Fitting a nanobody to the greasy helices of a STAS/SEC14 domain

Leucines and alanines offer a binder plenty to bury but little to hydrogen-bond with. That is the problem posed by this site on a STAS/SEC14 domain-containing protein from Nitriliruptor sp., where largely nonpolar helices lie among loops and a few charged residues. All structures and binding outcomes here are computed predictions, not measurements.

The target: MEGTSMMRRLEKSHDKVIGYSLSGEVTDDEYTQLASELRDEIAKHDAIRVLFRLSDLKLSSFFTALDERLSFLRENRDDVERVAVVTDDTATQLLSKAAQAGPVELQTFSSDDESKAWAWLE

The starting nanobody, numbered sequentially along its chain: QVQLQESGGGLVQAGSSLRLACAATGSISDFALLGWYRQAPGKQRGMVAIILGGTYEIYADSVKGRFTISRDNAKNTVYLQMNSLKPEDTATYYCHAIKLIETEGNNDVEQYWGQGTQVTVSS

Predicted complex (target, then binder):
């Protein structure tokens, strides 16, 4: 039994706007579950907008499976309309900026601006 | 610690092809970003083509269909194949790499840039 996860769906999620919190060392099983949940939301809403709140995330573990996570975006780019990344971490800010040039519309927000991130996804 | 050296630039006529190479002094297999940027005089440096992770390629709209990025991890080299060159592609082309560094309580990056190679496309 595990009452707490390093990945958790955010309570402000509604309709096609889905939020997740990622912290610490997120396991491969948790990333797989995230992908499954996003695919289910796409099937339900045809297209989704996603917020990722990153706090104290172990980036080396995250980027060890980087191809799998980027493959999801590549395979579902027509169905993911917007991605907001909420982070105060310099590494994720830099990589999110590079990813903004990709096919999925993405913006990066500081934790102080999370409310603006939710508004941008509406 | 990693050094990047570009080669393959030159003066060519519009419609020609060039292949740029970026040789690294160390392994490129674990970099989070590898790619090419360019800067023309009086303009800001801009992304041309990058690989995020192992295989996720992103291209600037102005080069899609004409340019192809690739990597050879055995040779620690990143390539940019540039076809159907236009005068607007004239710029200094820079190789760029980002390596993730996890330190105690922090995540950081090491960014590497090459010295640049000139591509000039005459009409």

Initially, the binder's CDR2 lies against target Asp67, Leu70, Arg74 and the stretch from Ala98 to Gly102, while CDR3 covers Leu59, Ala91, Leu94 and Leu95. Each mutant is built on the best design so far, the incumbent, and compared with it.

Against this target, L52K + Y56V + V109T makes for a far worse predicted binder. Originally, binder Leu52 rests on target Ala98 and Ala99, Tyr56 on Leu70 and Arg74, and Val109 on Ala91 and Leu94. The mutant has no reliable pose, but putting charge into a greasy patch while shrinking an aromatic is plausibly costly.

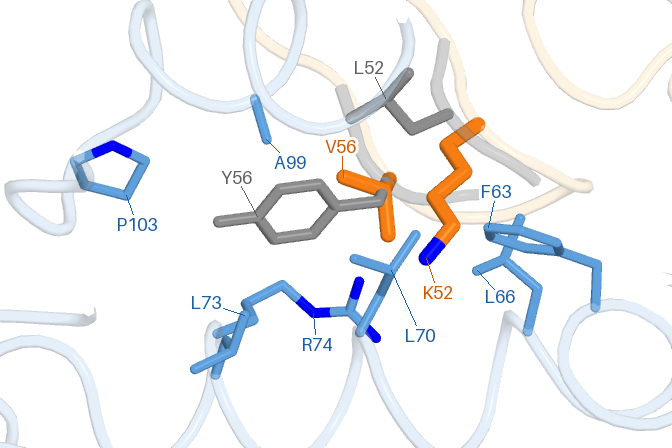
L52K and Y56V laid onto the earlier design's pose near target Leu70, Arg74 and Ala99, with old side chains gray, new ones orange and target residues blue. Dashes in these pictures mark polar contacts in a single prediction; the discussion ignores those that don't recur across predictions.

With F31L + I58L + D108T, the binder is predicted to bind less readily. Of the three original residues, only Ile58 is well engaged, against target Ala99, Ala101 and Gly102. The new pose is too uncertain to show what is responsible.

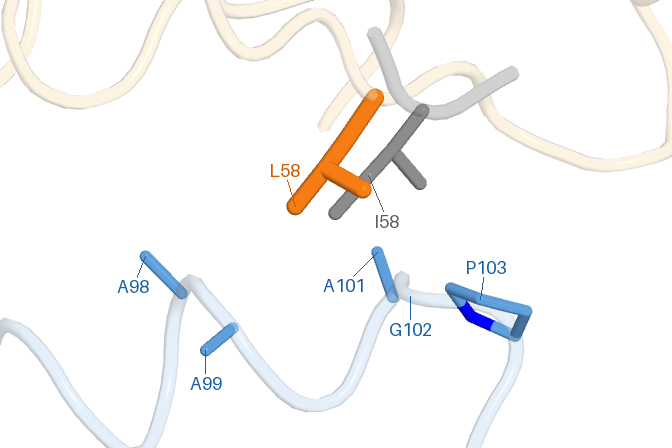
I58L beside target Ala99, Ala101 and Gly102.

If E57P + I58V + N106S is applied, predicted binding goes down. Binder Glu57 and Asn106 have no lasting contacts to lose, so the shorter side chain at 58 is a suspect, though there is no dependable pose to check.

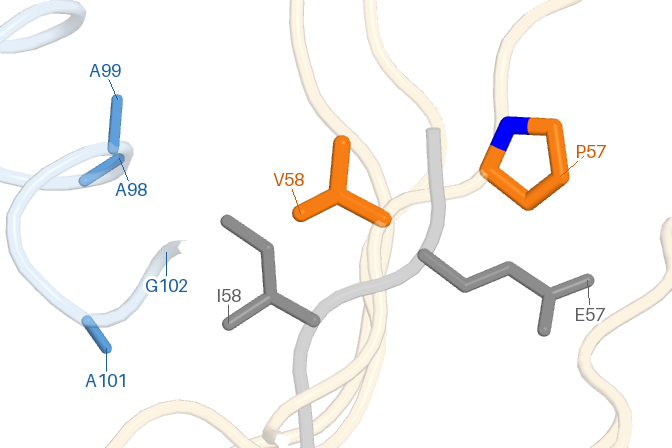
I58V and E57P, with target Ala98, Ala99, Ala101 and Gly102.

Following L33M + D108E + V109A, the target should be bound about as well as by the incumbent. Binder Met33 and Glu108 only graze the surface. Ala109 keeps target Ala91 but no longer reaches Leu94, while Asn107 gains a hydrogen bond to target Asp89, perhaps compensating. The starting design stays.

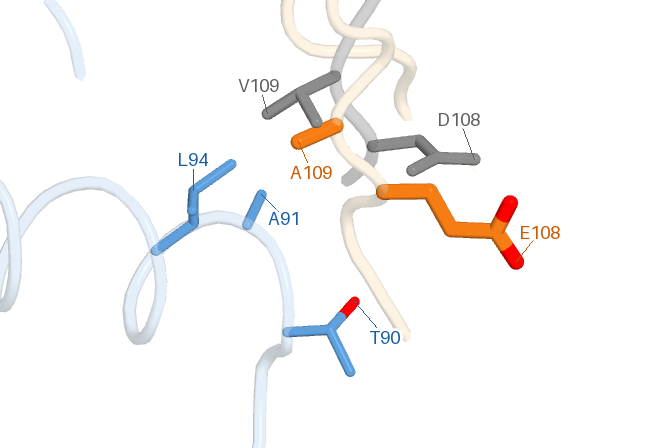
V109A and D108E near target Thr90, Ala91 and Leu94.

D30S + G54H + D108T registers a predicted affinity gain. Binder Gly54 offers target Asp67 only a backbone hydrogen bond; histidine keeps it, adds a side-chain bond and packs against the aspartate. Ser30 and Thr108 make only glancing contact. Elsewhere, binder Thr55 lets go of Asp67, while Asn107 gains a backbone bond with target Ala91. Histidine is the likeliest contributor, though it is not tested alone. This mutant becomes the incumbent.

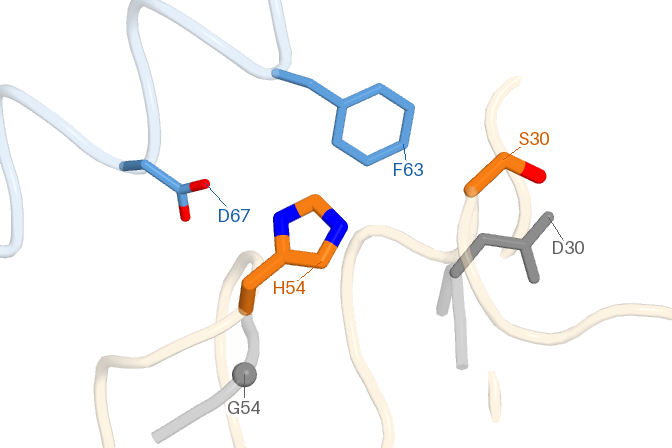
G54H and D30S, with target Asp67 and Phe63.

F31W + Y56L + G105S makes for a much weaker binder in the model. Binder Phe31 and Gly105 only brush the target, whereas Tyr56 lies across target Leu70 and Arg74. No convincing pose emerges, but leucine probably cannot replace that broad ring.

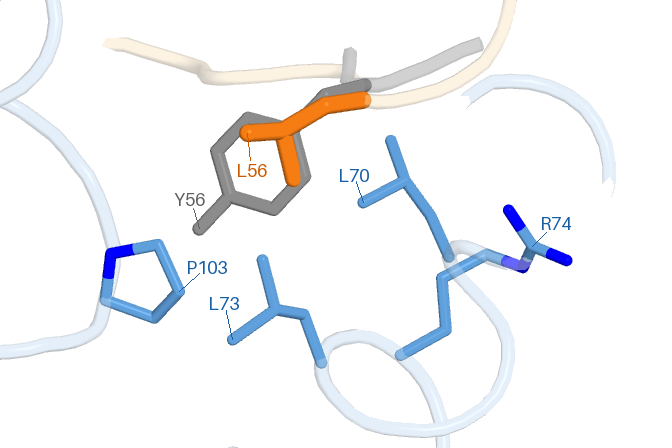
Y56L near target Leu70, Leu73, Arg74 and Pro103.

Carrying L52E + H54K + T108Q, the binder is expected to bind far less readily, and its placement is unresolved. Lysine might suit target Asp67, but it replaces a well-connected histidine. Meanwhile, glutamate brings charge to where binder Leu52 meets target Leu70, Ala98 and Ala99, and burying it would be expensive.

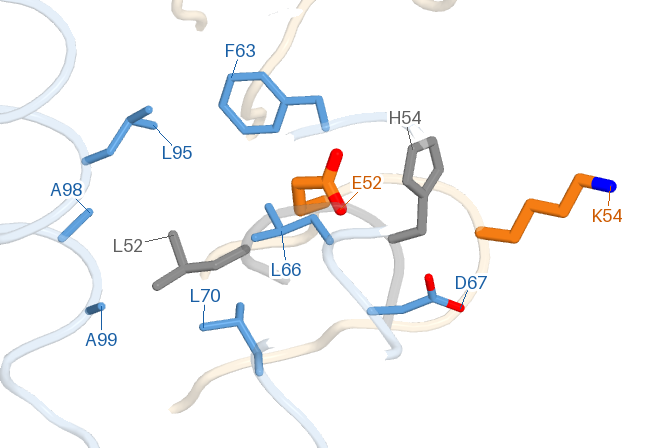
L52E and H54K among target Asp67, Leu70, Ala98 and Ala99.

Apply S30D + L52Y + N107Q and computed binding falls steeply. Binder Asn107 in the incumbent hydrogen-bonds with target Leu57, Asp89 and Ala91. A longer amide could upset that geometry, and tyrosine could crowd the space around binder position 52. Without a trustworthy pose, both remain guesses.

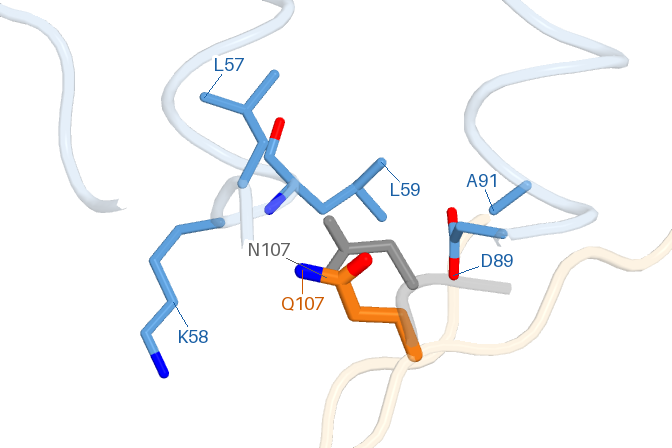
N107Q beside target Leu57, Asp89 and Ala91.

After I50Q + E104P, the target is predicted to be bound better than by the incumbent. Binder Gln50 skims target Ala98 just as isoleucine does, and position 104 has no stable contact either way. Nearby packing shifts, with binder Leu33 moving onto Ala98 and Leu52 onto Leu95. Proline may stiffen CDR3, but the contacts do not explain the gain. Both changes carry forward.

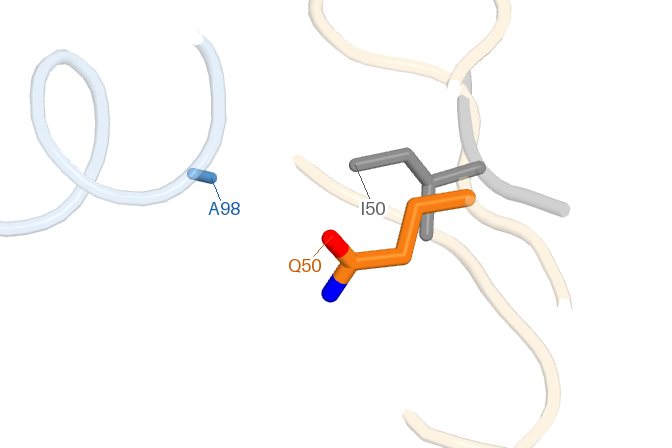
I50Q next to target Ala98.

For E57P + I58L + I98V, the forecast is higher affinity. Binder Pro57 packs against target Arg74, which glutamate only grazes. Leu58 covers Ala98, Ala99 and Ala101, trading Gly102 for Ala99, and Val98 keeps hold of target Leu94. Binder Tyr56 gives up target Ala99 and Val104. E57P and I58L each appeared in a losing mutant earlier, so their value seems to depend on their company. This is the new incumbent.

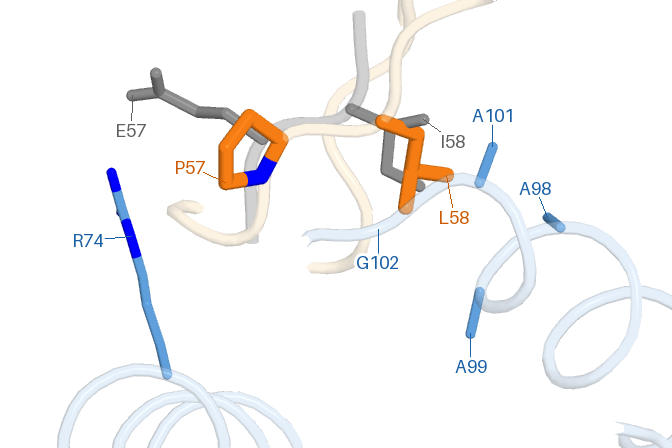
I58L and E57P, with target Arg74, Ala98, Ala99 and Ala101.

L58V + T108V yields a far poorer predicted binder. Binder Val58 touches target Ala101 and Gly102 but leaves Ala98 and Ala99, suggesting it is too short for this patch. Val108 has no lasting contact. Binder Pro57 also comes off target Arg74, and Asn107 loses its bond to the Leu57 backbone.

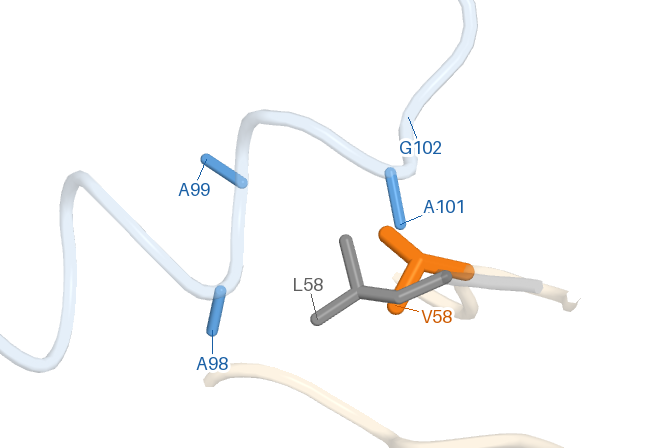
L58V beside target Ala98, Ala99, Ala101 and Gly102.

With Y56R + P57Q + Q111Y, the modelled binder engages the target much less readily. The incumbent's Tyr56 packs against target Leu70, Arg74 and Pro103, with Pro57 also on Arg74. The mutant cannot be placed with confidence, but losing both rings and setting arginine beside arginine is likely unfavorable.

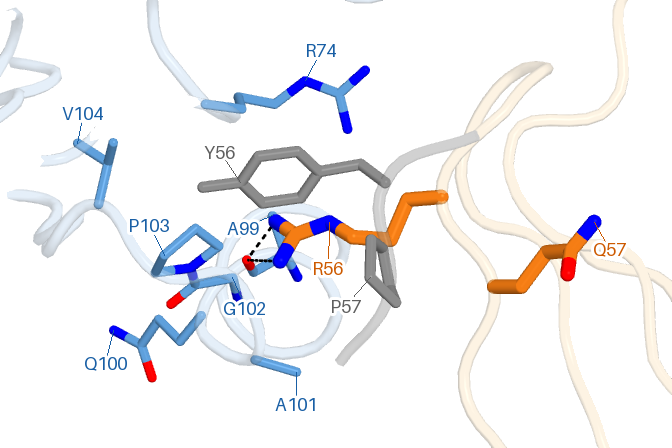
Y56R and P57Q near target Arg74 and Pro103.

If G53L + H54Y + E102W is introduced, binding is expected to drop sharply. The larger side chains do find surfaces: binder Leu53 meets target Phe63, and Trp102 meets Asp56, Leu57 and Lys58. But Tyr54 abandons target Asp67, Glu102's bond to the target Leu59 backbone disappears, and binder Leu52 leaves Leu70 and Leu95. The new packing apparently cannot repay those losses.

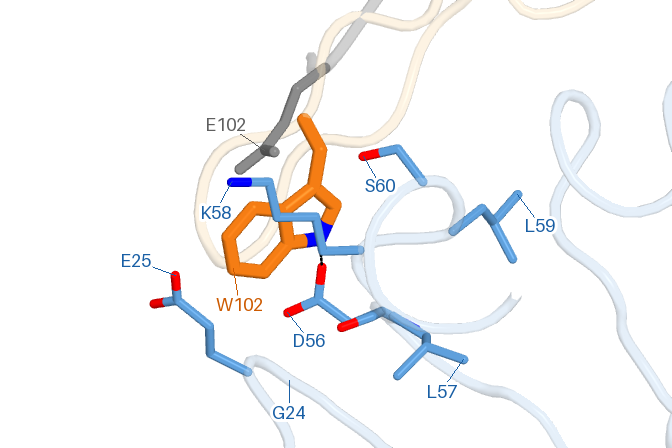
E102W near target Asp56, Leu57, Lys58 and Leu59.

Following L52M + Y56L + L58V, predicted binding is far weaker than the incumbent's. All three changes are nonpolar, yet binder Met52 loses target Leu70 and Leu95, Leu56 retains only Leu70, and Val58 again leaves Ala98 and Ala99. His54 also loses its side-chain bond to target Asp67. Shape appears to matter as well as greasiness.

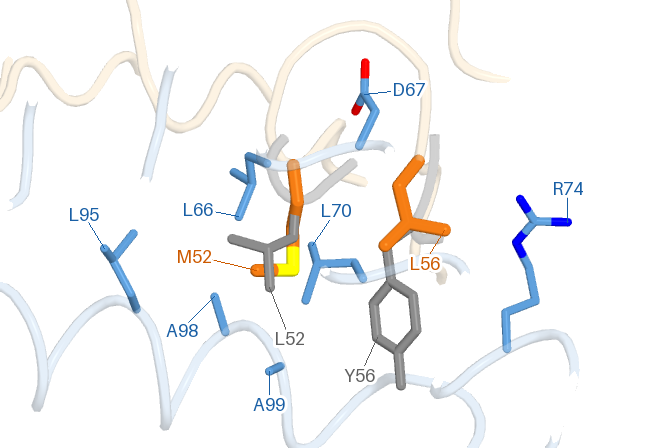
L52M and Y56L among target Leu70, Arg74, Leu95 and Ala99.

F31Y + Y59L + N107Q signals a large predicted affinity loss. Binder Gln107 still bonds to target Leu57 and Asp89, and adds a bond to Leu59, but loses the backbone bonds asparagine makes to Asp89 and Ala91. At binder position 59, the backbone pairing with target Ala101 goes too. Tyr31, like phenylalanine, only brushes target Phe63. Disturbed backbone alignment may be the cost.

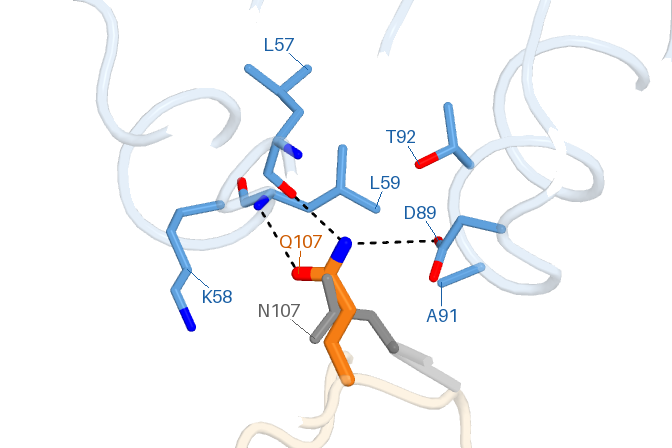
N107Q with target Leu57, Leu59, Asp89 and Ala91.

Against the target, L52F + L100P makes for a far worse computed binder. Binder Phe52 keeps leucine's partners and adds target Leu66, while Pro100 keeps target Leu59 but swaps Leu95 for Phe63. Pro57 slips off target Arg74. The contacts alone do not explain so large a drop; proline may distort CDR3, or the phenyl ring may fit poorly.

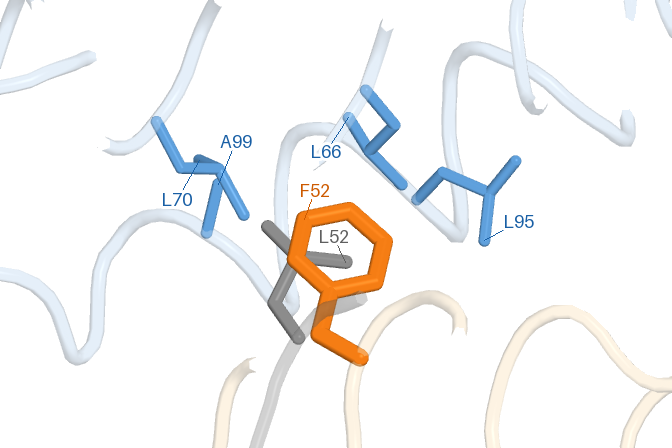
L52F among target Leu66, Leu70, Leu95 and Ala99.

The best design overall carries D30S + I50Q + G54H + E57P + I58L + I98V + E104P + D108T. It is predicted to bind far better than the starting nanobody, with moderate confidence in the modelled interface.

Its sequence: QVQLQESGGGLVQAGSSLRLACAATGSISSFALLGWYRQAPGKQRGMVAQILGHTYPLYADSVKGRFTISRDNAKNTVYLQMNSLKPEDTATYYCHAVKLIETPGNNTVEQYWGQGTQVTVSS

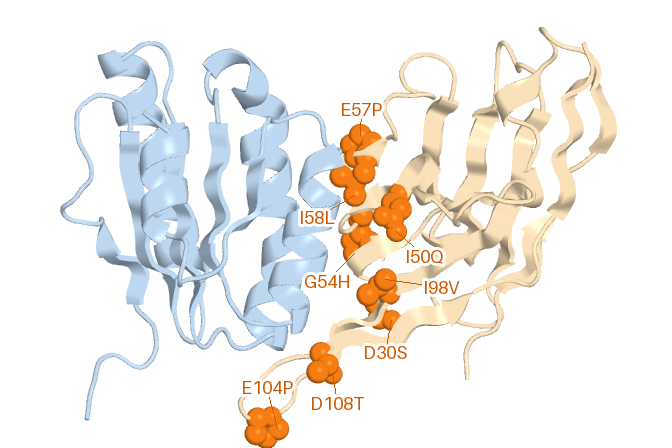
The final complex, with the target pale blue, the binder pale orange and side chains that differ from the start as orange spheres.

Because the changes always come in groups, the lessons for single positions are inferences. The predictions favor closely fitted nonpolar side chains over the target's helices: binder Leu52 against Leu70, Leu95 and Ala99, and Leu58 along Ala98, Ala99 and Ala101. Binder Tyr56 and Pro57 supply rings against target Arg74, while Leu33, Val98, Leu100 and Val109 cover the surface around Leu94 and Leu95.

Around that packing, they favor well-placed polar groups: binder His54 at target Asp67, Glu102 at the Leu59 backbone, Asn106 at Thr90, and the short amide of Asn107 among Leu57, Asp89 and Ala91. The backbones of binder Thr55 and Tyr59 bond to target Arg74 and Ala101.

The predictions argue against charge or extra bulk at binder position 52, giving up tyrosine at 56 or histidine at 54, shortening 58 to valine, and lengthening 107 to glutamine. In these models, a larger or greasier side chain is no substitute for one that fits and leaves the surrounding hydrogen bonds intact.